Designing a nanobody against a SigE family RNA polymerase sigma factor

Target sequence: MKGGDASAEAEFDDFYRSTAQRVVHLVYASTGDLELARDSTQEAFARAWQRWDQVRAADEPGAWVRTVARRIAISAWRKDTNRTTAMERHGEPSTPREPSEDRVAIVAALRTLGPEVRETLALHYLADLSVDEISRQTGSPPGTIKARLHRGRAQLTTALGDKEEPDE

Starting nanobody, numbered sequentially rather than by an antibody scheme: EVQLVESGGGLVQPGGSLTLSCAASGSDFSDDIMAWYRQAPGKKRELVAGIYSDGDTHYADSVKGRFTISRDNAKNSVYLQMNSLRAEDTAVYYCAVLALRGGFRLHWGQGTLVTVSS

Predicted complex (target, then binder):
């Protein structure tokens, strides 16, 4: 590894301090899982440090970290095939930032989907990937990705219709 | 502020037709999912049709072949053409926008009543 440059380290430190909490909040808004959001953000910043020359030169280094953190979180979310009470276990004894009711409803609906379909929707709509980009990342043919999007969107919109609560 | 305003509901005879419209304001939704839902008395709200940014569509089995969803992104609007109406289509119809990009937002209209009766 080249360069124990004190100026580069100080710049990264300032970047982390100014950005990390916002990234945690954005990933939490996308996934509904605060512990996952914190872990994914930490990993994204670790990767940013490993590539700091590239990231510091990017047009928007914060966007780079946000994108990587969301992708890490979505991948981990897909791999949780036996969904436990991870969201119920986030433990918030302090100043929580609750997701909006809309986001809670949408994430709850996403949880009703199969893991590959859920991941495909999340990669497309939350991580802003095209069908071709998802195909490359997952190794699935583009036609399979299109079919998953079609099925997932239908399932997601159907699940959102079933939510009727008179007390809300 | 986002607003969704439905129009086109009313009383119609069985076998008749109606076109529902929903005008969205307060944001551009051309990249989002737009949908129509309905709720009959005593029943849960159900999806009728959805239309996606790539033009792909989905319909509930009960309306396939009779209803057509479409969108006009220049007018920020979504439409539901309802043909061959039946008594069981009687419901309040709701326009919805599912804004997933950049955050999760779900917007509902106020609803428009469709009554299919002799």
């Amino acid at each position: 590894m080249k360069g124990g440059d004190a100026s580069a380290e100080a710049e990264f430190d300032d970047f982390y301090r100014s950005t990390a909490q916002r990234v945690v909040h954005l990933v939490y808004a996308s996934t509904g899982d605060l512990e996952l959001a914190r872990d994914s953000t930490q990993e994204a910043f670790a990767r940013a440090w490993q590539r700091w020359d590239q990231v510091r030169a990017a047009d928007e280094p914060g966007a780079w970290v946000r994108t990587v953190a969301r992708r890490i979180a979505i991948s981990a979310w897909r791999k949780d095939t036996n969904r436990t009470t991870a969201m119920e276990r986030h433990g918030e004894p302090s100043t929580p930032r609750e997701p909006s009711e809309d986001r809670v409803a949408i994430v709850a609906a996403l949880r009703t989907l199969g893991p590959e379909v859920r991941e495909t929707l999340a990669l497309h709509y939350l991580a802003d990937l095209s069908v071709d980009e998802i195909s490359r990342q997952t190794g699935s043919p583009p036609g399979t990705i299109k079919a998953r999007l079609h099925r997932g969107r239908a399932q997601l919109t159907t699940a959102l219709g079933d939510k009727e609560e008179p007390d809300e | 502020e986002v607003q969704l305003v439905e129009s086109g509901g009313g009383l119609v005879q069985p076998g008749g037709s109606l076109t529902l419209s929903c005008a969205a304001s307060g944001s551009d939704f051309s990249d989002d999912i737009m949908a129509w839902y309905r709720q009959a008395p005593g029943k849960k709200r159900e999806l009728v049709a959805g239309i996606y940014s790539d033009g792909d569509t989905h319909y509930a089995d009960s309306v396939k072949g009779r209803f057509t969803i479409s969108r006009d992104n220049a007018k920020n609007s979504v439409y539901l053409q309802m043909n061959s109406l039946r008594a069981e289509d009687t419901a309040v119809y709701y326009c919805a926008v599912l804004a997933l990009r950049g955050g999760f937002r779900l917007h509902w209209g106020q609803g428009t009543l469709v009554t299919v009766s002799s």

All structures and binding outcomes here are computed predictions, not measurements.

1. What does D28->S + S30->D + H58->K + G102->R do to the binder? Of these residues, only H58 steadily touches the target, at A154. The predicted effect is positive, and this becomes the parent sequence for further changes. K58 still meets A154 and the others remain out of contact, while binder F104 gains target L121 and L156. Better hydrophobic packing may contribute, but no single substitution can be credited.

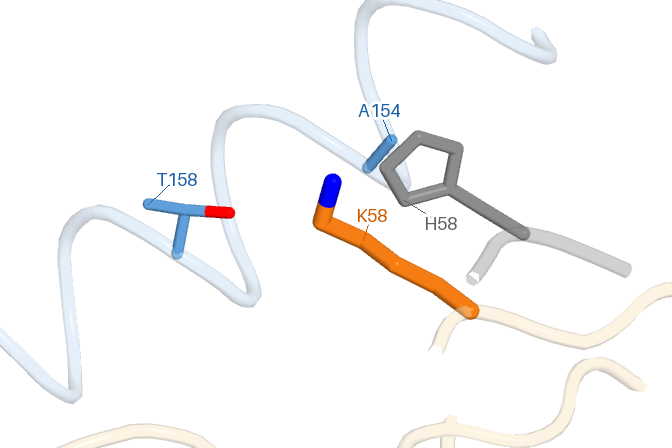
H58->K beside target A154 and T158, with the old side chain gray, the new one orange and target residues blue. Throughout, dashed lines are the polar contacts of just the one model drawn; the text goes by what most predictions agree on, which may be fewer bonds.

2. In the binder's CDR3 loop, L100 meets target Y125 and R153, while F104 lies against target I106, L121, L126 and L156. How does L100->W + F104->L fare? It is inferior by the score and is dropped. W100 reaches several target leucines, but L104 loses L121 and L156, and binder R101 loses its hydrogen bond to the target H124 backbone. The ring may be better placed at 104.

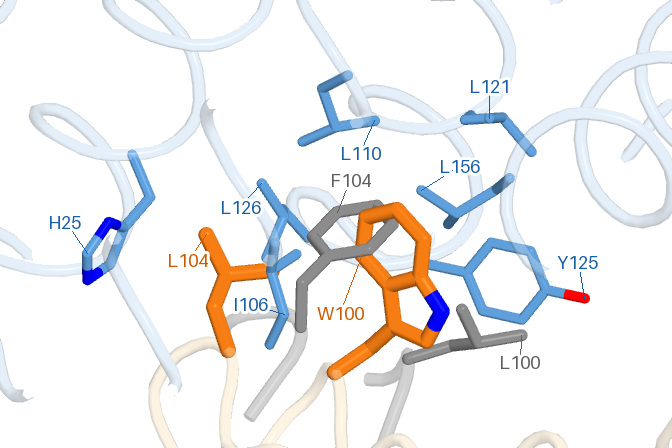
L100->W + F104->L with target H25, I106, L110, L121, Y125, L126 and L156.

3. In CDR2, Y52 touches target R153 and hydrogen-bonds to T157, while D54 forms a salt bridge with R153. What follows from Y52->S + D54->Q? The result is superior by the score, and both substitutions are kept. The binder shifts: S52 only grazes the target, Q54 hydrogen-bonds to R153 and the target H150 backbone, and binder D31 bonds to target Y125. Removing the bulky ring may allow a better seating.

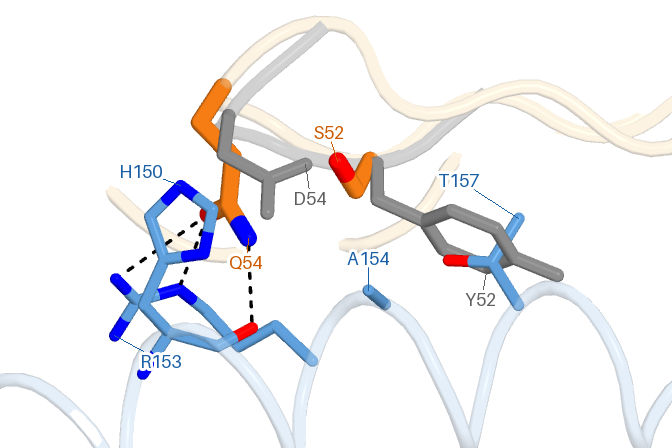
Y52->S + D54->Q near target H150, R153 and T157, with the old binder overlaid on the new pose.

4. What about D31->V + I51->H + Q54->T + F104->L? On the target, D31 contacts Y125 and R153, I51 brushes T157, Q54 bonds to H150 and R153, and F104 occupies a hydrophobic patch of L110, L121, Y125, L126 and L156. The predicted effect is strongly negative, so the parent sequence stands. In a shifted pose, V31 and H51 lack steady contacts, T54 holds only R153, and L104 covers less of the patch. Both polar and hydrophobic losses probably matter.

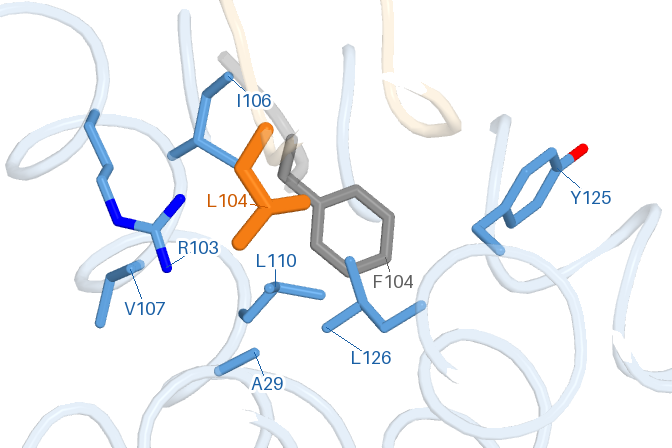
F104->L near target I106, L110, Y125 and L126.

5. Binder D31 hydrogen-bonds to target Y125, and F104 sits in the adjoining patch. What comes of larger side chains, D31->Y + F104->W? This step is far inferior by the score and is discarded. W104 still contacts most of the patch, but Y31 disengages and binder W108 loses its bond to target D102. The lost polar contacts may outweigh any extra packing.

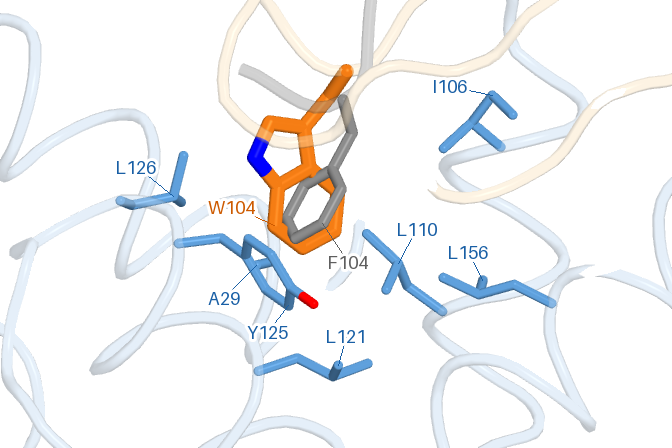
F104->W among target A29, I106, L110, L121, Y125, L126 and L156.

6. How does the binder take I33->S + K58->H + R101->S + G103->M? I33, in CDR1, rests on target L156 and T157, K58 meets target T157 and T158, R101 bonds to target H124, and G103 skims target L126. The predicted effect is sharply negative, and nothing is kept. The binder cannot be placed reliably, so lost packing at 33 and lost bonding at 101 are only candidate explanations.

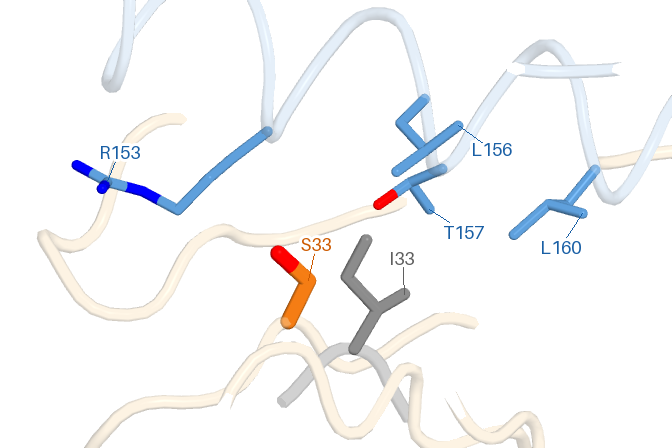
I33->S near target R153, L156, T157 and L160.

7. Suppose the change is I33->F + I51->F + D56->M + F104->N: what then? I33 touches target L156 and T157, I51 grazes T157, D56 meets target A154, and F104 fills the hydrophobic patch. By the score it is far inferior to the parent sequence, which stays. No dependable pose emerges. Polar asparagine would suit a leucine-rich surface poorly, though the added bulk elsewhere could also be responsible.

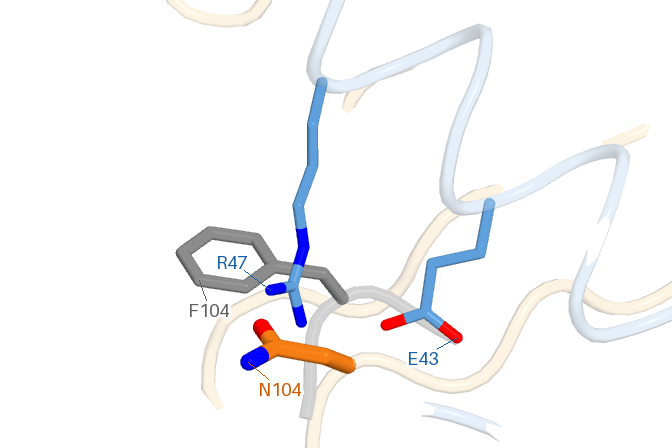
F104->N with target E43 and R47, the old binder overlaid on the new pose.

8. Binder S52 lightly touches target R153 and T157, and Q54 bonds to target H150 and R153. Does S52->T + Q54->D matter? The predicted effect is about neutral, and the parent sequence is retained. T52 leans on R153, while D54 bonds to H150 and forms a salt bridge with R153. Aspartate apparently serves the same partners about as well as glutamine.

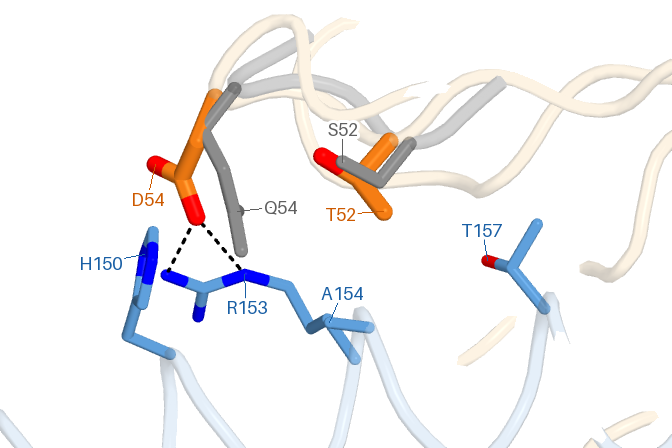
S52->T + Q54->D beside target H150, R153, A154 and T157.

9. What happens with two new charges, S52->D + G103->R? S52 has only glancing contact with target R153 and T157, as does G103 with target L126. The predicted effect is negative, and neither is adopted. D52 gains a salt bridge to R153 and R103 makes little contact, but the pose moves, breaking binder D31's bond to target Y125 and parting binder I33 from target L156. The salt bridge may not repay that rearrangement.

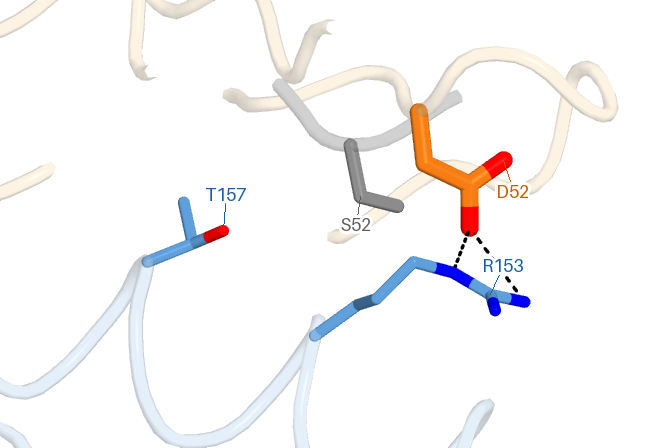
S52->D beside target R153 and T157.

10. Binder F104 lies in the hydrophobic patch, and L106 rests against target D102. How do hydroxyl groups fare here, in F104->Y + L106->S? The variant is far inferior by the score and is set aside. Y104 contacts only target I106 and L126, and S106 scarcely reaches D102. Burying a hydroxyl among leucines is probably costly, although the shorter side chain at 106 may share the blame.

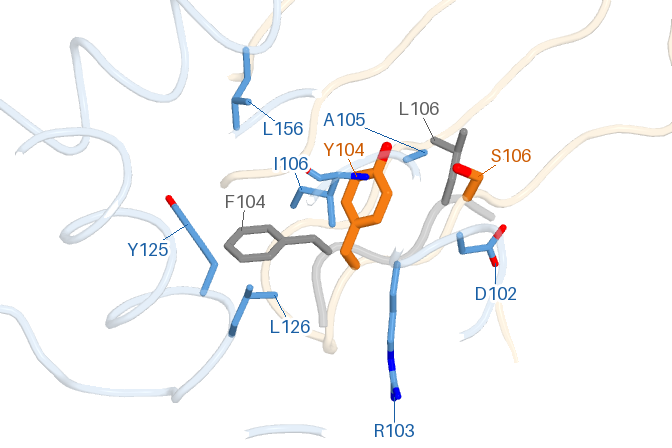
F104->Y + L106->S near target D102, I106, Y125, L126 and L156.

11. And L98->N + L106->F, where binder L98 touches target I106 and binder L106 touches target D102? Here the predicted effect is negative, leaving the parent sequence unchanged. N98 has no steady partner, F106 turns to target L160 and K163, and binder W108 lets go of D102. The leucines may fit this edge of the interface better.

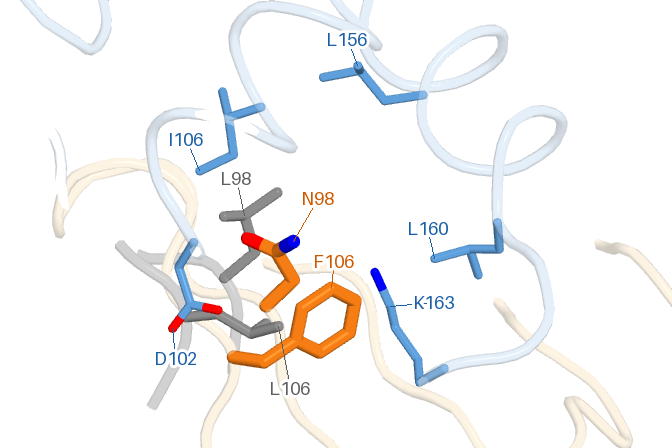
L98->N + L106->F with target D102, I106, L156, L160 and K163.

12. What should we expect of I33->W + G50->Y + Q54->M + D56->F? The old residues all face one target helix: I33 at L156 and T157, G50 faintly at T157, Q54 at H150 and R153, and D56 at A154. The predicted effect is heavily negative, and the set is dropped. The pose is too uncertain to assign contacts. Large rings plausibly crowd the helix, and methionine cannot replace glutamine's hydrogen bonds.

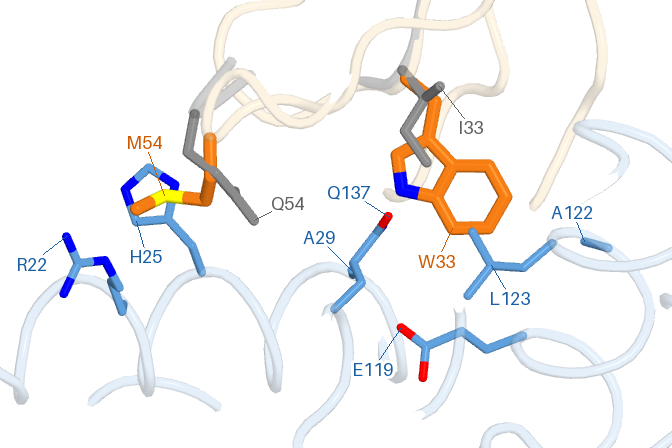
I33->W + Q54->M near target R22, H25, E119 and L123, with the old binder overlaid on the new pose.

13. Binder D30 and R102 have no steady target contact, S52 brushes target R153 and T157, and Q54 bonds to target H150 and R153. Where does D30->S + S52->D + Q54->D + R102->P lead? To a design far inferior by the score, which is not kept. D54 engages H150 and R153, but D52 hardly does, and in the shifted pose binder D31 leaves target Y125. Clustered negative charges or a proline-constrained CDR3 could be the cause.

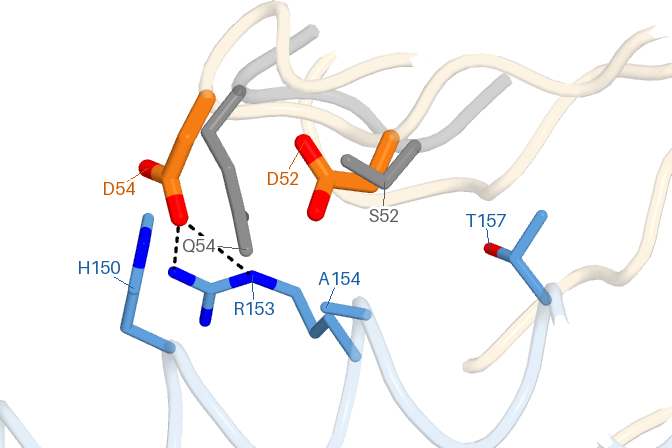
S52->D + Q54->D near target H150, R153, A154 and T157.

14. What of I33->F + G103->S, with I33 against target L156 and T157 and G103 just reaching target L126? A large negative effect is predicted, and the parent sequence remains. As in every step that replaces I33, no trustworthy pose is found. This suggests a snug site for isoleucine, though that position never changes alone, and losing glycine's flexibility could also hurt.

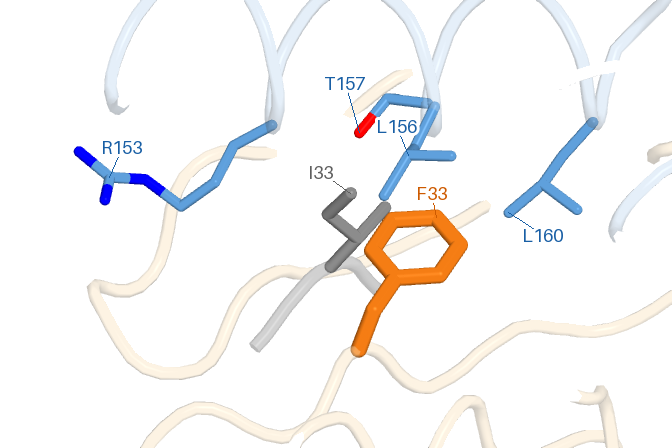
I33->F beside target R153, L156, T157 and L160.

15. Neither D30 nor R105 of the binder steadily touches the target. Does D30->S + R105->T change anything? The predicted effect is positive, and both enter the parent sequence. The new residues also stay out of contact, but binder S52 and S53 now engage target R153 and binder L98 reaches target L156, while binder D31 loses its bond to target Y125. The benefit seems indirect, and the contacts do not show how it arises.

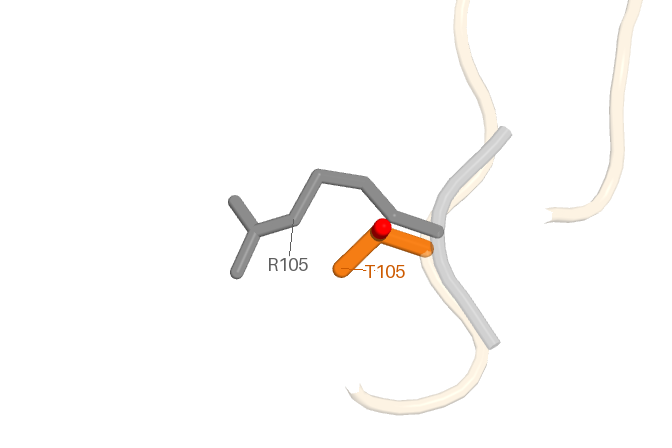
R105->T, with no target residue near enough to draw.

16. How does Q54->D + K58->H compare, given that Q54 bonds to target H150 and R153 and K58 lies along target T157 and T158? It is roughly level by the score, so the parent sequence holds. D54 forms a salt bridge with R153, H58 keeps T158, and binder D56 gains a bond to H150. One polar network seems to stand in for another.

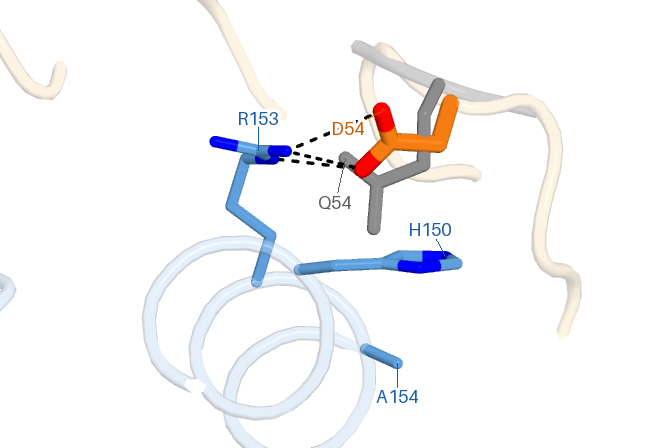
Q54->D beside target H150, R153 and A154.

17. Binder S53 hydrogen-bonds to target R153, and Q54 to target H150 and R153. What does S53->G + Q54->D do? Little change is predicted, and the pair is not adopted. G53 loses contact, but D54 pairs with R153 and binder D56 bonds to H150, which may offset the loss.

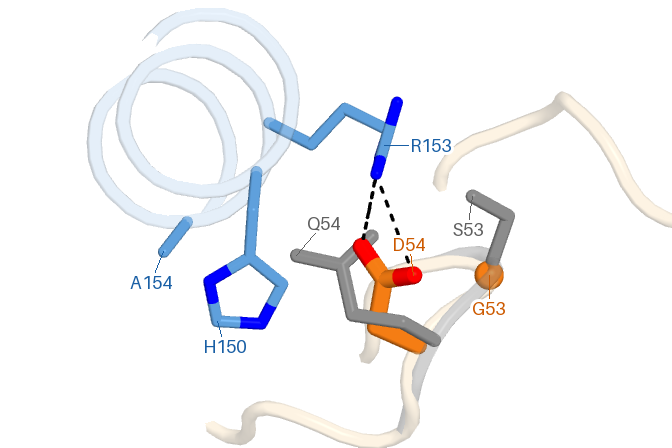
S53->G + Q54->D near target H150, R153 and A154.

The best design is that of step 15, far superior to the start by the score, with a confidently predicted interface. It carries D28->S + Y52->S + D54->Q + H58->K + G102->R + R105->T, with position 30 back at serine.

Final sequence: EVQLVESGGGLVQPGGSLTLSCAASGSSFSDDIMAWYRQAPGKKRELVAGISSQGDTKYADSVKGRFTISRDNAKNSVYLQMNSLRAEDTAVYYCAVLALRRGFTLHWGQGTLVTVSS

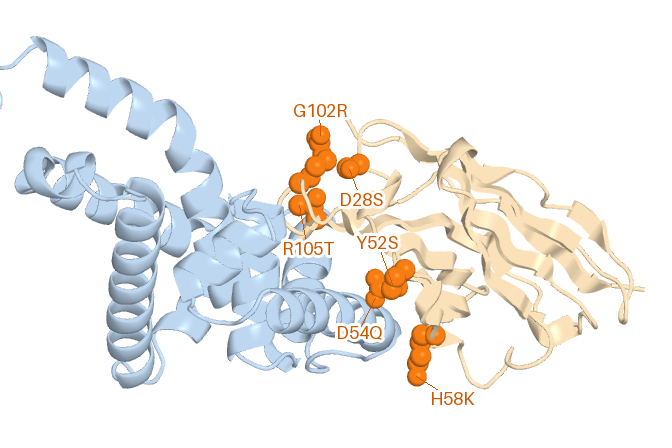
The final complex, with the target pale blue, the binder pale orange and side chains that differ from the start as orange spheres.

What, then, does this target want? The predictions favor phenylalanine at binder 104 for the target patch of L110, L121, Y125, L126 and L156, supported by binder leucines at 98, 100 and 106, and isoleucine at 33 against target L156 and T157. Facing target H150 and R153, they favor a polar CDR2, with a small neutral residue at 52 and glutamine or aspartate at 54. Binder R101 adds polar links to target H124 and D128, while framework Y37 and L47 meet target L160 and framework W108 bonds to target D102.

The predictions disfavor designs that replace binder D31, I33 or F104, put aspartate at 52, or crowd CDR2 with large hydrophobic residues. Because the substitutions come in groups, these preferences are inferences rather than isolated effects.